Binder substitutions against a SAWADEE domain-containing protein

A phenylalanine on one strand of the target is the landmark of this site, with both helices of the starting binder meeting over its ring. The target is a SAWADEE domain-containing protein from lamiids, possibly a single domain of it, and the binder is a 71-residue miniprotein. All structures and changes in binding described here come from computation, not experiment.

Target sequence: MHMVFDRYDVDTFTSHRFLESGEPEVLVRYVGFGPEEDEWINVRKSVRERSVALENKECIKVRVGDSALCFQEGKDNARYVEARILEIQKKFHDIRGCRCLFVIQYDHDNTREIVHMRRLCFRPSILGRLSQI

Starting binder: QKPKGKGKNGKMSLAEFAQEQLEQLSYYFDFFQREAKAAGLSPAAARRVTQRNFSKLFKQAVRDQKRYARQ

Computed backbone of the complex, before any changes:
């Protein structure tokens, strides 16, 4: 753990900060320990299978059937949620980037939504296949 | 690590929940950077907006953890 390698279970997050690089860190409280044992954890390094967004011109690499993570924003629950690409409607891009429409189906409830690529990111296993030729 | 929320009893431990939140915070940080760039903001403005949005999400994550712990 850190979470995947850790000696201790995380209890809660107590604070956050940004390094000069711009990278975010969170201050972690461990179960059974006091504030003296709090540790700053680099948020980006705590994720083993980091998903990344595709560049705008890379939308042509996405295929129907691909797994993706879609940013879903609710009032109290903004999350990247597992989904599958059902349909891709190609559109000319404009100055803001990719305008293609992706019909996705969420894994957890089978509901569907139409999104632009900027709401999507992809796990490394998919990106490895996409980066080949 | 495997996706969380699909354990035998359907409930993650607090430690597993916190790890899931760290993963989501990482994805959101990258998302906010993409959105600021797509909006055409200057590098300084993009950094400021990204960090502001991340801070809001971090506060939400803390509230969610407290709510989860009370279950």
């Amino acid at each position: 753990m850190h979470m995947v390698f850790d000696r201790y279970d995380v209890d809660t997050f107590t604070s956050h900060r940004f390094l000069e690089s711009g990278e975010p860190e969170v201050l972690v409280r461990y179960v059974g320990f006091g504030p003296e044992e709090d540790e700053w954890i680099n948020v980006r390094k705590s994720v083993r299978e980091r998903s990344v967004a595709l560049e705008n011109k890379e939308c042509i690499k996405v295929r129907v059937g691909d797994s993706a993570l879609c940013f879903q924003e609710g009032k109290d629950n903004a999350r990247y949620v597992e989904a599958r690409i059902l349909e891709i409607q190609k559109k000319f891009h404009d100055i803001r980037g990719c305008r293609c429409l992706f019909v996705i189906q969420y894994d957890h409830d089978n509901t569907r939504e139409i999104v632009h690529m900027r709401r999507l990111c992809f796990r490394p296993s998919i990106l490895g296949r996409l980066s080949q030729i | 690590q495997k996706p969380k929320g699909k354990g035998k009893n359907g409930k993650m431990s607090l430690a597993e929940f916190a790890q899931e939140q760290l993963e989501q915070l990482s994805y959101y940080f990258d998302f906010f950077q993409r959105e600021a760039k797509a909006a055409g903001l200057s590098p300084a403005a993009a950094r400021r907006v990204t960090q502001r949005n991340f801070s809001k999400l971090f506060k939400q994550a803390v509230r969610d953890q407290k709510r989860y712990a009370r279950q």

Substitutions always refer to the binder, and each candidate is built on and compared with the best design so far.

1. The first candidate is p.Phe17Ile + p.Leu57Phe, one change in each helix. Neither original residue has a steady contact with the target. Predicted binding is weaker, and the starting design stays. The variant cannot be placed reliably, so contacts offer no explanation.

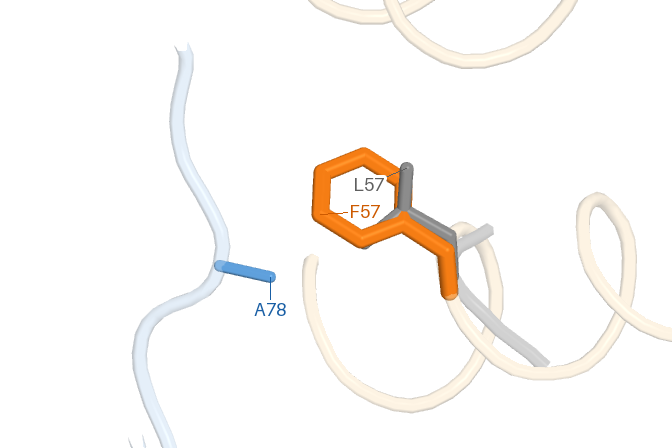
p.Leu57Phe near target Ala78, overlaid on the earlier pose, with the old side chain gray, the new one orange and the target's residues blue. Here and below, any dashes link polar atoms that lie close in one sampled model; only those that persist from model to model count as bonds in the text.

2. In p.Leu22His + p.Gln51Leu, the leucine being replaced rests on target Phe13 and the glutamine on target Phe18. Predicted affinity is much lower, and the pair is dropped. No dependable pose emerges. A polar histidine may suit the hydrophobic surface around Phe13 poorly, but the two effects cannot be separated.

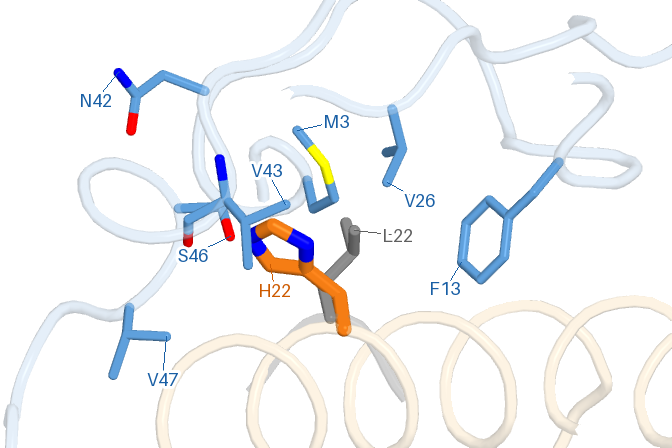
p.Leu22His overlaid on the earlier pose, near target Phe13, Val43 and Val47.

3. Next comes p.Ala18Lys + p.Tyr27Trp. Ala18 sits against target Val10 and Phe13, while Tyr27 lies on target Ser51, Leu69 and Tyr80 and hydrogen-bonds to the backbone of target Glu49. The pair is predicted to be damaging and is not kept. The pose is again uncertain, though either larger side chain could crowd the interface.

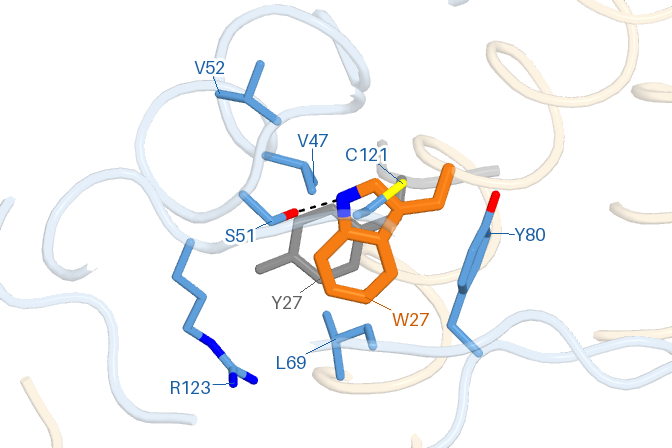
p.Tyr27Trp with target Ser51, Leu69, Tyr80 and Arg123.

4. The candidate p.Ala15Arg + p.Ser26Asp changes two small residues of the first helix, which touch target Asp9 and Val43 respectively. Predicted binding is much stronger, making this the best design so far. The binder shifts position. Its Arg15 forms a salt bridge with target Asp9 and lies along the loop at Phe5, Asp6 and Tyr8. Its Asp26 pairs with target Arg44 and Arg48 and hydrogen-bonds to Tyr80. Each new charge meets an opposite one, which probably explains the gain, although their shares are unknown.

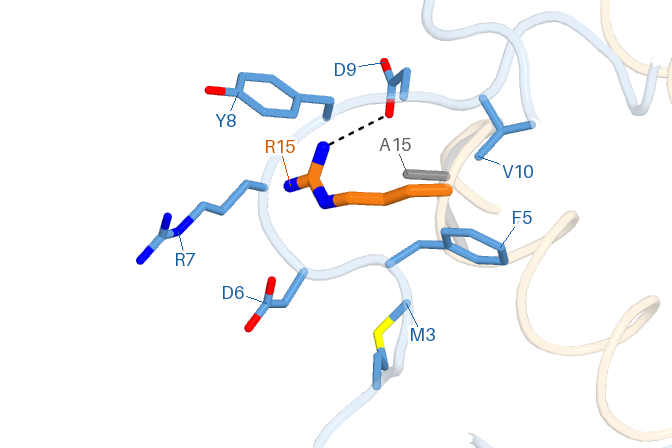
p.Ala15Arg with target Phe5, Asp6, Tyr8 and Asp9, the old binder overlaid on the new pose.

5. With p.Gln19Leu + p.Asp26Gln, the changes fall on a glutamine that hydrogen-bonds to the backbone of target Val4 and Phe5, and on the aspartate paired with target Arg44 and Arg48. This is expected to reduce affinity and is set aside. In a shifted pose, Leu19 merely touches target Phe5, Gln26 rests on target Val43 and Arg44, and binder Arg15 loses its salt bridge. Nonpolar contact seems a poor exchange for these polar bonds.

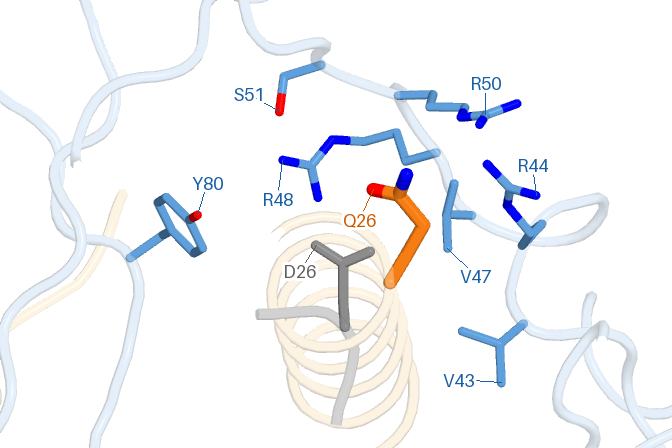
p.Asp26Gln with target Val43, Arg44 and Arg48.

6. The single substitution p.Tyr28Met replaces a first-helix ring that touches target Phe71 and hydrogen-bonds to target Glu73. It is computed to be favorable and is carried forward. Methionine gives up the hydrogen bond but keeps Phe71 and reaches target Ala78, Arg79 and Tyr80. A flexible, nonpolar chain probably follows this surface better than a rigid ring.

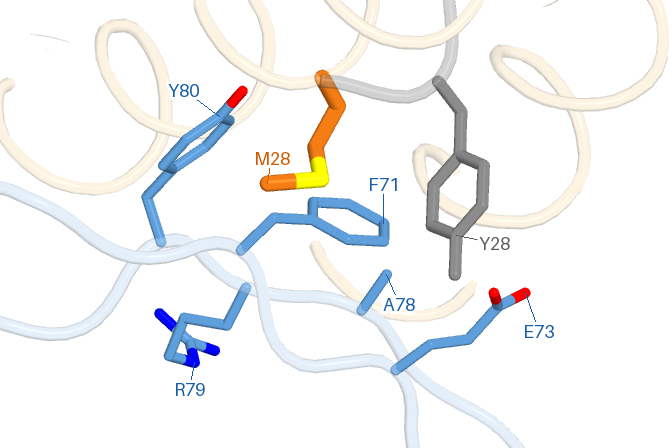
p.Tyr28Met with target Phe71, Glu73, Ala78, Arg79 and Tyr80.

7. Both parts of p.Phe58Tyr + p.Arg70Lys lie in the second helix. Phe58 nestles among target Phe13, Ser15, His16 and Val26, whereas Arg70 has no lasting contact. The pair is predicted to be tolerated, with no clear gain, and is not adopted. Tyrosine preserves the packing and adds hydrogen bonds to the backbone of target Phe13 and Ser15. These may only repay the cost of taking its hydroxyl out of water.

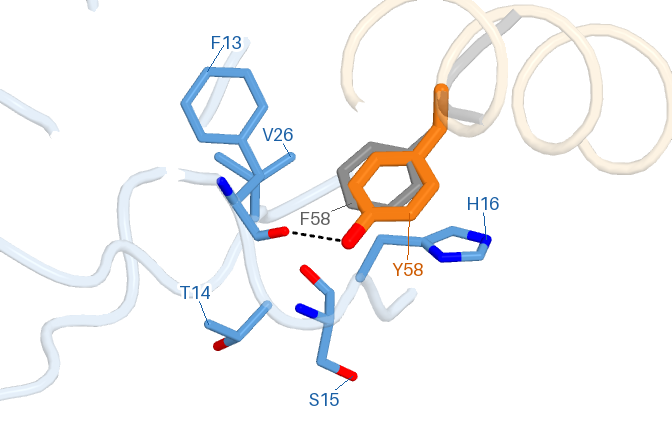
p.Phe58Tyr with target Phe13, Ser15, His16 and Val26.

8. Before p.Leu22Arg + p.Asp64Glu, the leucine contacts target Phe5 and Val43, and the aspartate forms a salt bridge with target Arg79. Predicted affinity is lower, so the best design so far stands. Glu64 keeps the bridge. Arg22 adds hydrogen bonds to target Ser46 and the backbone of Val43 and Lys45, but binder Arg15 loses its pairing with target Asp9. As with histidine, a polar residue at position 22 may sit badly among hydrophobic neighbors.

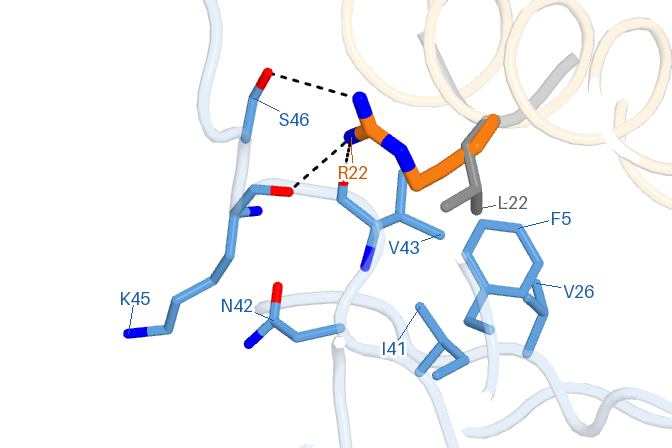
p.Leu22Arg with target Phe5, Val43, Lys45 and Ser46.

9. The candidate p.Tyr27Phe + p.Phe54Ile alters two aromatic residues. Tyr27 now hydrogen-bonds to target Arg123 while lying on Ser51, Leu69 and Tyr80, and Phe54 spans target His16, Phe18 and Pro24. The change is computed to be unfavorable and is discarded. Phe27 keeps the packing without the hydrogen bond, and Ile54 reaches only target Phe18. Either the missing polar group or the reduced coverage could be responsible.

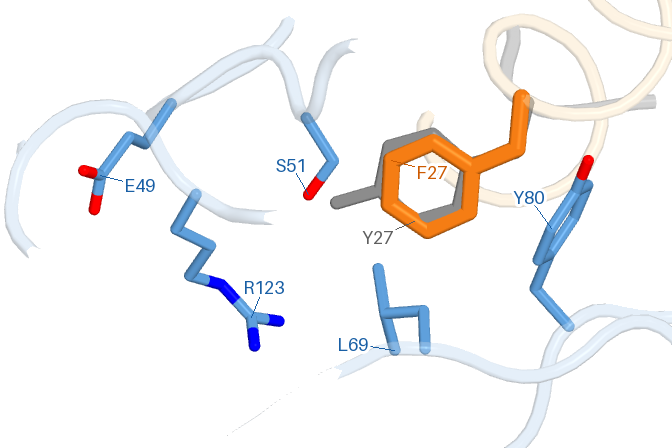
p.Tyr27Phe with target Ser51, Leu69, Tyr80 and Arg123.

10. In p.Arg15Ala + p.Phe32Trp, the arginine runs along the target loop from Phe5 to Asp9, while the phenylalanine only grazes target Phe71. Predicted binding is weaker, and both original residues stay. Ala15 touches target Asp9 alone, Trp32 finds no steady partner, and binder Leu14, Ala18 and Gln19 also lose contacts with the loop. This suggests that the arginine helps secure this end of the helix.

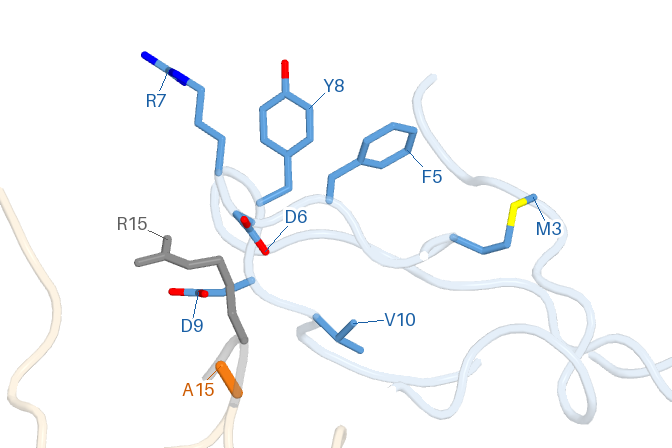
p.Arg15Ala with target Phe5, Asp6, Arg7, Tyr8 and Asp9.

11. The pair p.Glu16Met + p.Leu57Phe replaces residues that now touch target Met3 and Ala78 respectively. It is expected to reduce affinity sharply and is rejected. Met16 loses contact, Phe57 stays on Ala78, and binder Leu14 and Arg15 lose some of their hold on the target loop. These changes hardly explain so large a drop, although both candidates carrying Phe57 fare poorly.

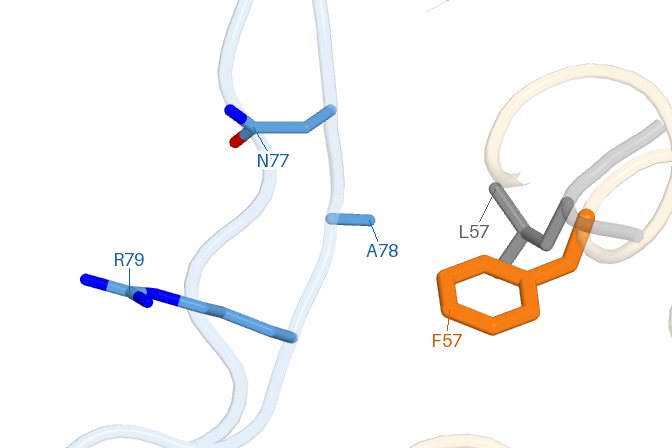
p.Leu57Phe with target Asn77, Ala78 and Arg79.

12. Two second-helix glutamines change in p.Gln51Glu + p.Gln65Met. Gln51 touches target Phe18, and Gln65 lies on target Val10, Thr12 and Phe13, hydrogen-bonding to the Val10 backbone. Predicted affinity is higher, and this becomes the best design so far. Both new residues keep the same neighbors, though the hydrogen bond goes. Methionine may suit this largely nonpolar patch better, but neither substitution is tested alone.

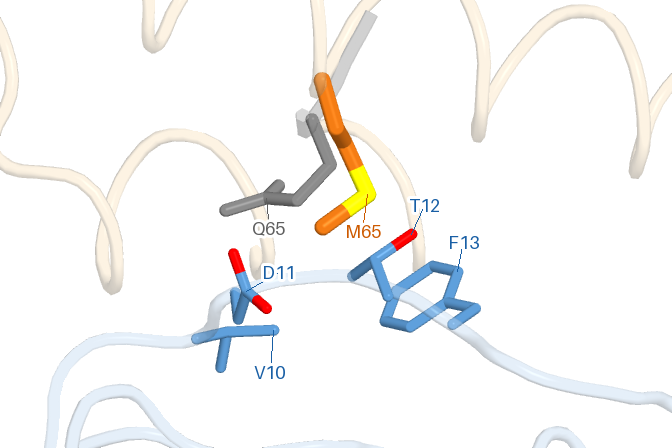
p.Gln65Met with target Val10, Thr12 and Phe13.

13. For p.Leu57Ala + p.Arg63Phe, the starting contacts are Leu57 on target Ala78 and Arg63 brushing target Asp76. Predicted binding is essentially unchanged, and the pair is not retained. Neither new residue holds a steady contact, so the old contacts appear dispensable. Position 57 seems to accept a smaller side chain more readily than a larger one.

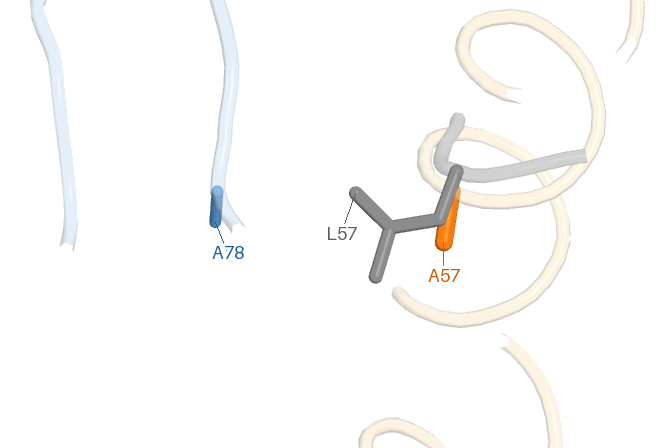
p.Leu57Ala with target Ala78.

14. In p.Gln24Met + p.Phe58Leu, the glutamine lies against target Arg79 and hydrogen-bonds to the backbone of target Tyr80. The phenylalanine sits among target Phe13, Ser15, His16 and Val26. The pair is predicted to be severely damaging and goes no further. Met24 barely reaches Tyr80 and cannot make the same bond, while Leu58 loses Ser15. A lost polar anchor and a less completely filled pocket probably both matter.

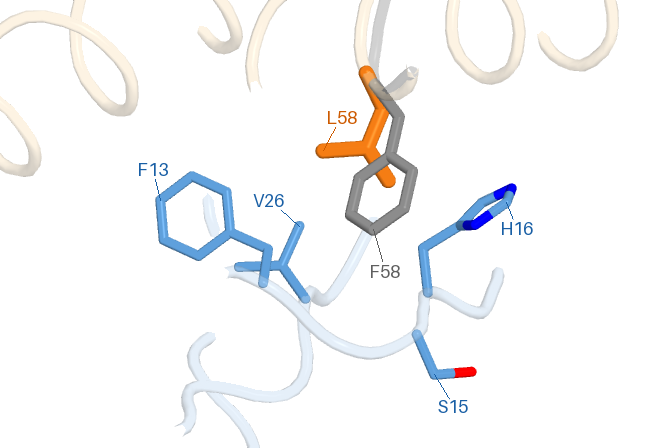
p.Phe58Leu with target Phe13, Ser15, His16 and Val26, the old binder overlaid on the new pose.

15. The candidate p.Tyr27Arg + p.Ser55Asp replaces a tyrosine now resting on target Leu69 and Tyr80 and a serine hydrogen-bonded to target His16. It is expected to enhance affinity and becomes the best design so far. Arg27 stretches across target Ser51, Leu69 and Tyr80, and Asp55 touches His16 without the hydrogen bond. Binder Gln21 and Leu22 regain target Phe13, which may help. The contacts do not fully explain the gain, since Arg27 also approaches the like charge of target Arg123.

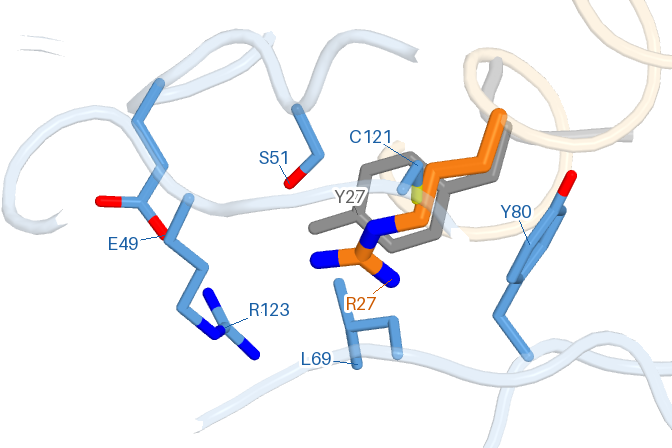
p.Tyr27Arg with target Ser51, Leu69, Tyr80 and Arg123.

16. In p.Asp26Asn + p.Phe31Leu, the aspartate now forms salt bridges with target Arg44 and Arg50, and the phenylalanine contacts target Phe71 and Tyr80. Predicted affinity is lower, and the previous design is kept. Asn26 makes only a hydrogen bond to Arg44, which now pairs with binder Asp30, and Leu31 loses Tyr80. Together with the glutamine result, this suggests that position 26 needs its charge, though the smaller Leu31 may share the blame.

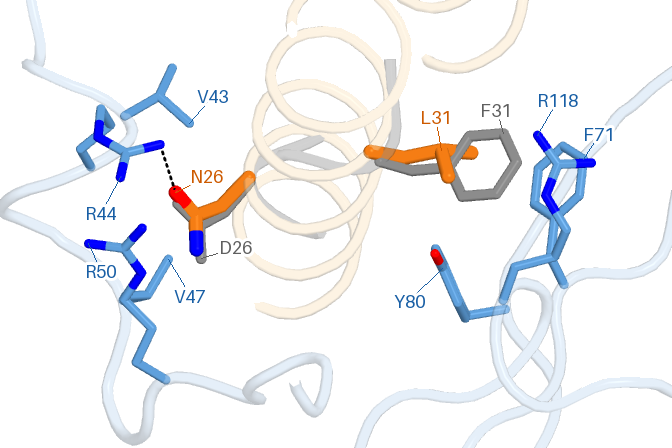
p.Asp26Asn + p.Phe31Leu with target Arg44, Arg50, Phe71 and Tyr80.

17. The pair p.Glu51Lys + p.Asp64Phe changes a glutamate on target Phe18 and an aspartate bridged to target Arg79. It is computed to be about neutral and is not carried forward. Lys51 still touches Phe18, and Phe64 trades the salt bridge for contact with target Asn77. Unless the effects cancel, neither original charge is essential.

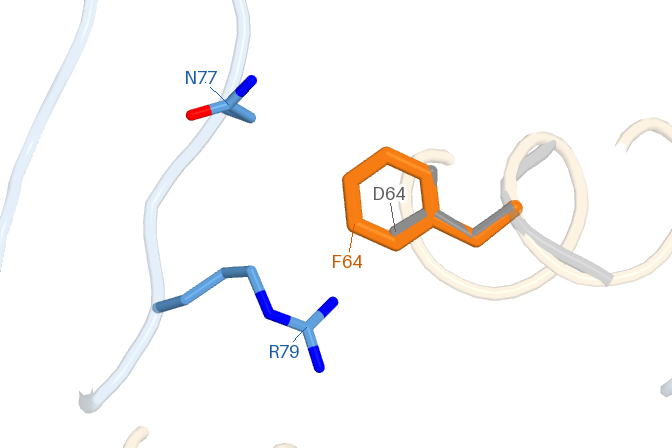
p.Asp64Phe with target Asn77 and Arg79.

The best design overall is candidate 15, which carries p.Ala15Arg + p.Ser26Asp + p.Tyr27Arg + p.Tyr28Met + p.Gln51Glu + p.Ser55Asp + p.Gln65Met. Its predicted binding is much stronger than that of the starting design, and its interface is modelled with confidence.

Final binder: QKPKGKGKNGKMSLREFAQEQLEQLDRMFDFFQREAKAAGLSPAAARRVTERNFDKLFKQAVRDMKRYARQ

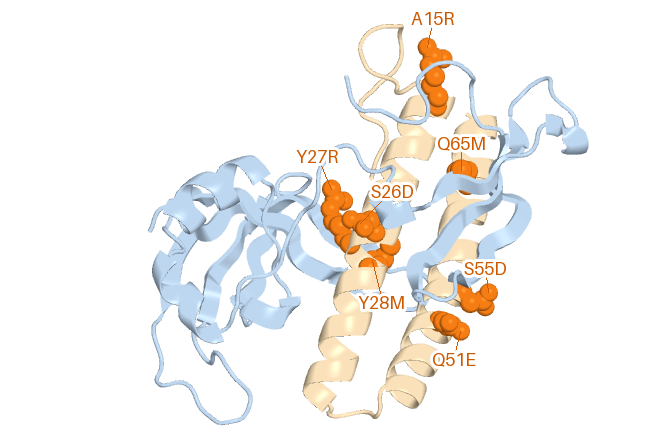
The final complex, with the target pale blue, the binder pale orange and the side chains that differ from the start as orange spheres.

The predictions favor a binder with a nonpolar center and matched charges around it. On the first helix, that means arginine at position 15 for target Asp9 and aspartate at 26 for target Arg44 and Arg50. Glutamines at 19 and 24 supply hydrogen bonds to the target backbone. Around target Phe13, the preferred binder residues are a small Ala18, a hydrophobic Leu22, phenylalanine or tyrosine at 58, and probably methionine at 65. Binder Met28 and Phe31 cover the surface around target Tyr80, and binder Phe54 spans target His16, Phe18 and Pro24. Binder Arg27 and Asp55 are favored as a pair, while positions 51, 63, 64 and 70 appear more permissive.

The predictions argue against neutralizing binder position 15 or 26, putting polar residues at 22, replacing Gln19 or Gln24 with nonpolar chains, shrinking the rings at 31, 54 or 58, and adding bulk at 18 or 57. Only p.Tyr28Met is tested alone, so the other preferences remain inferences from paired substitutions.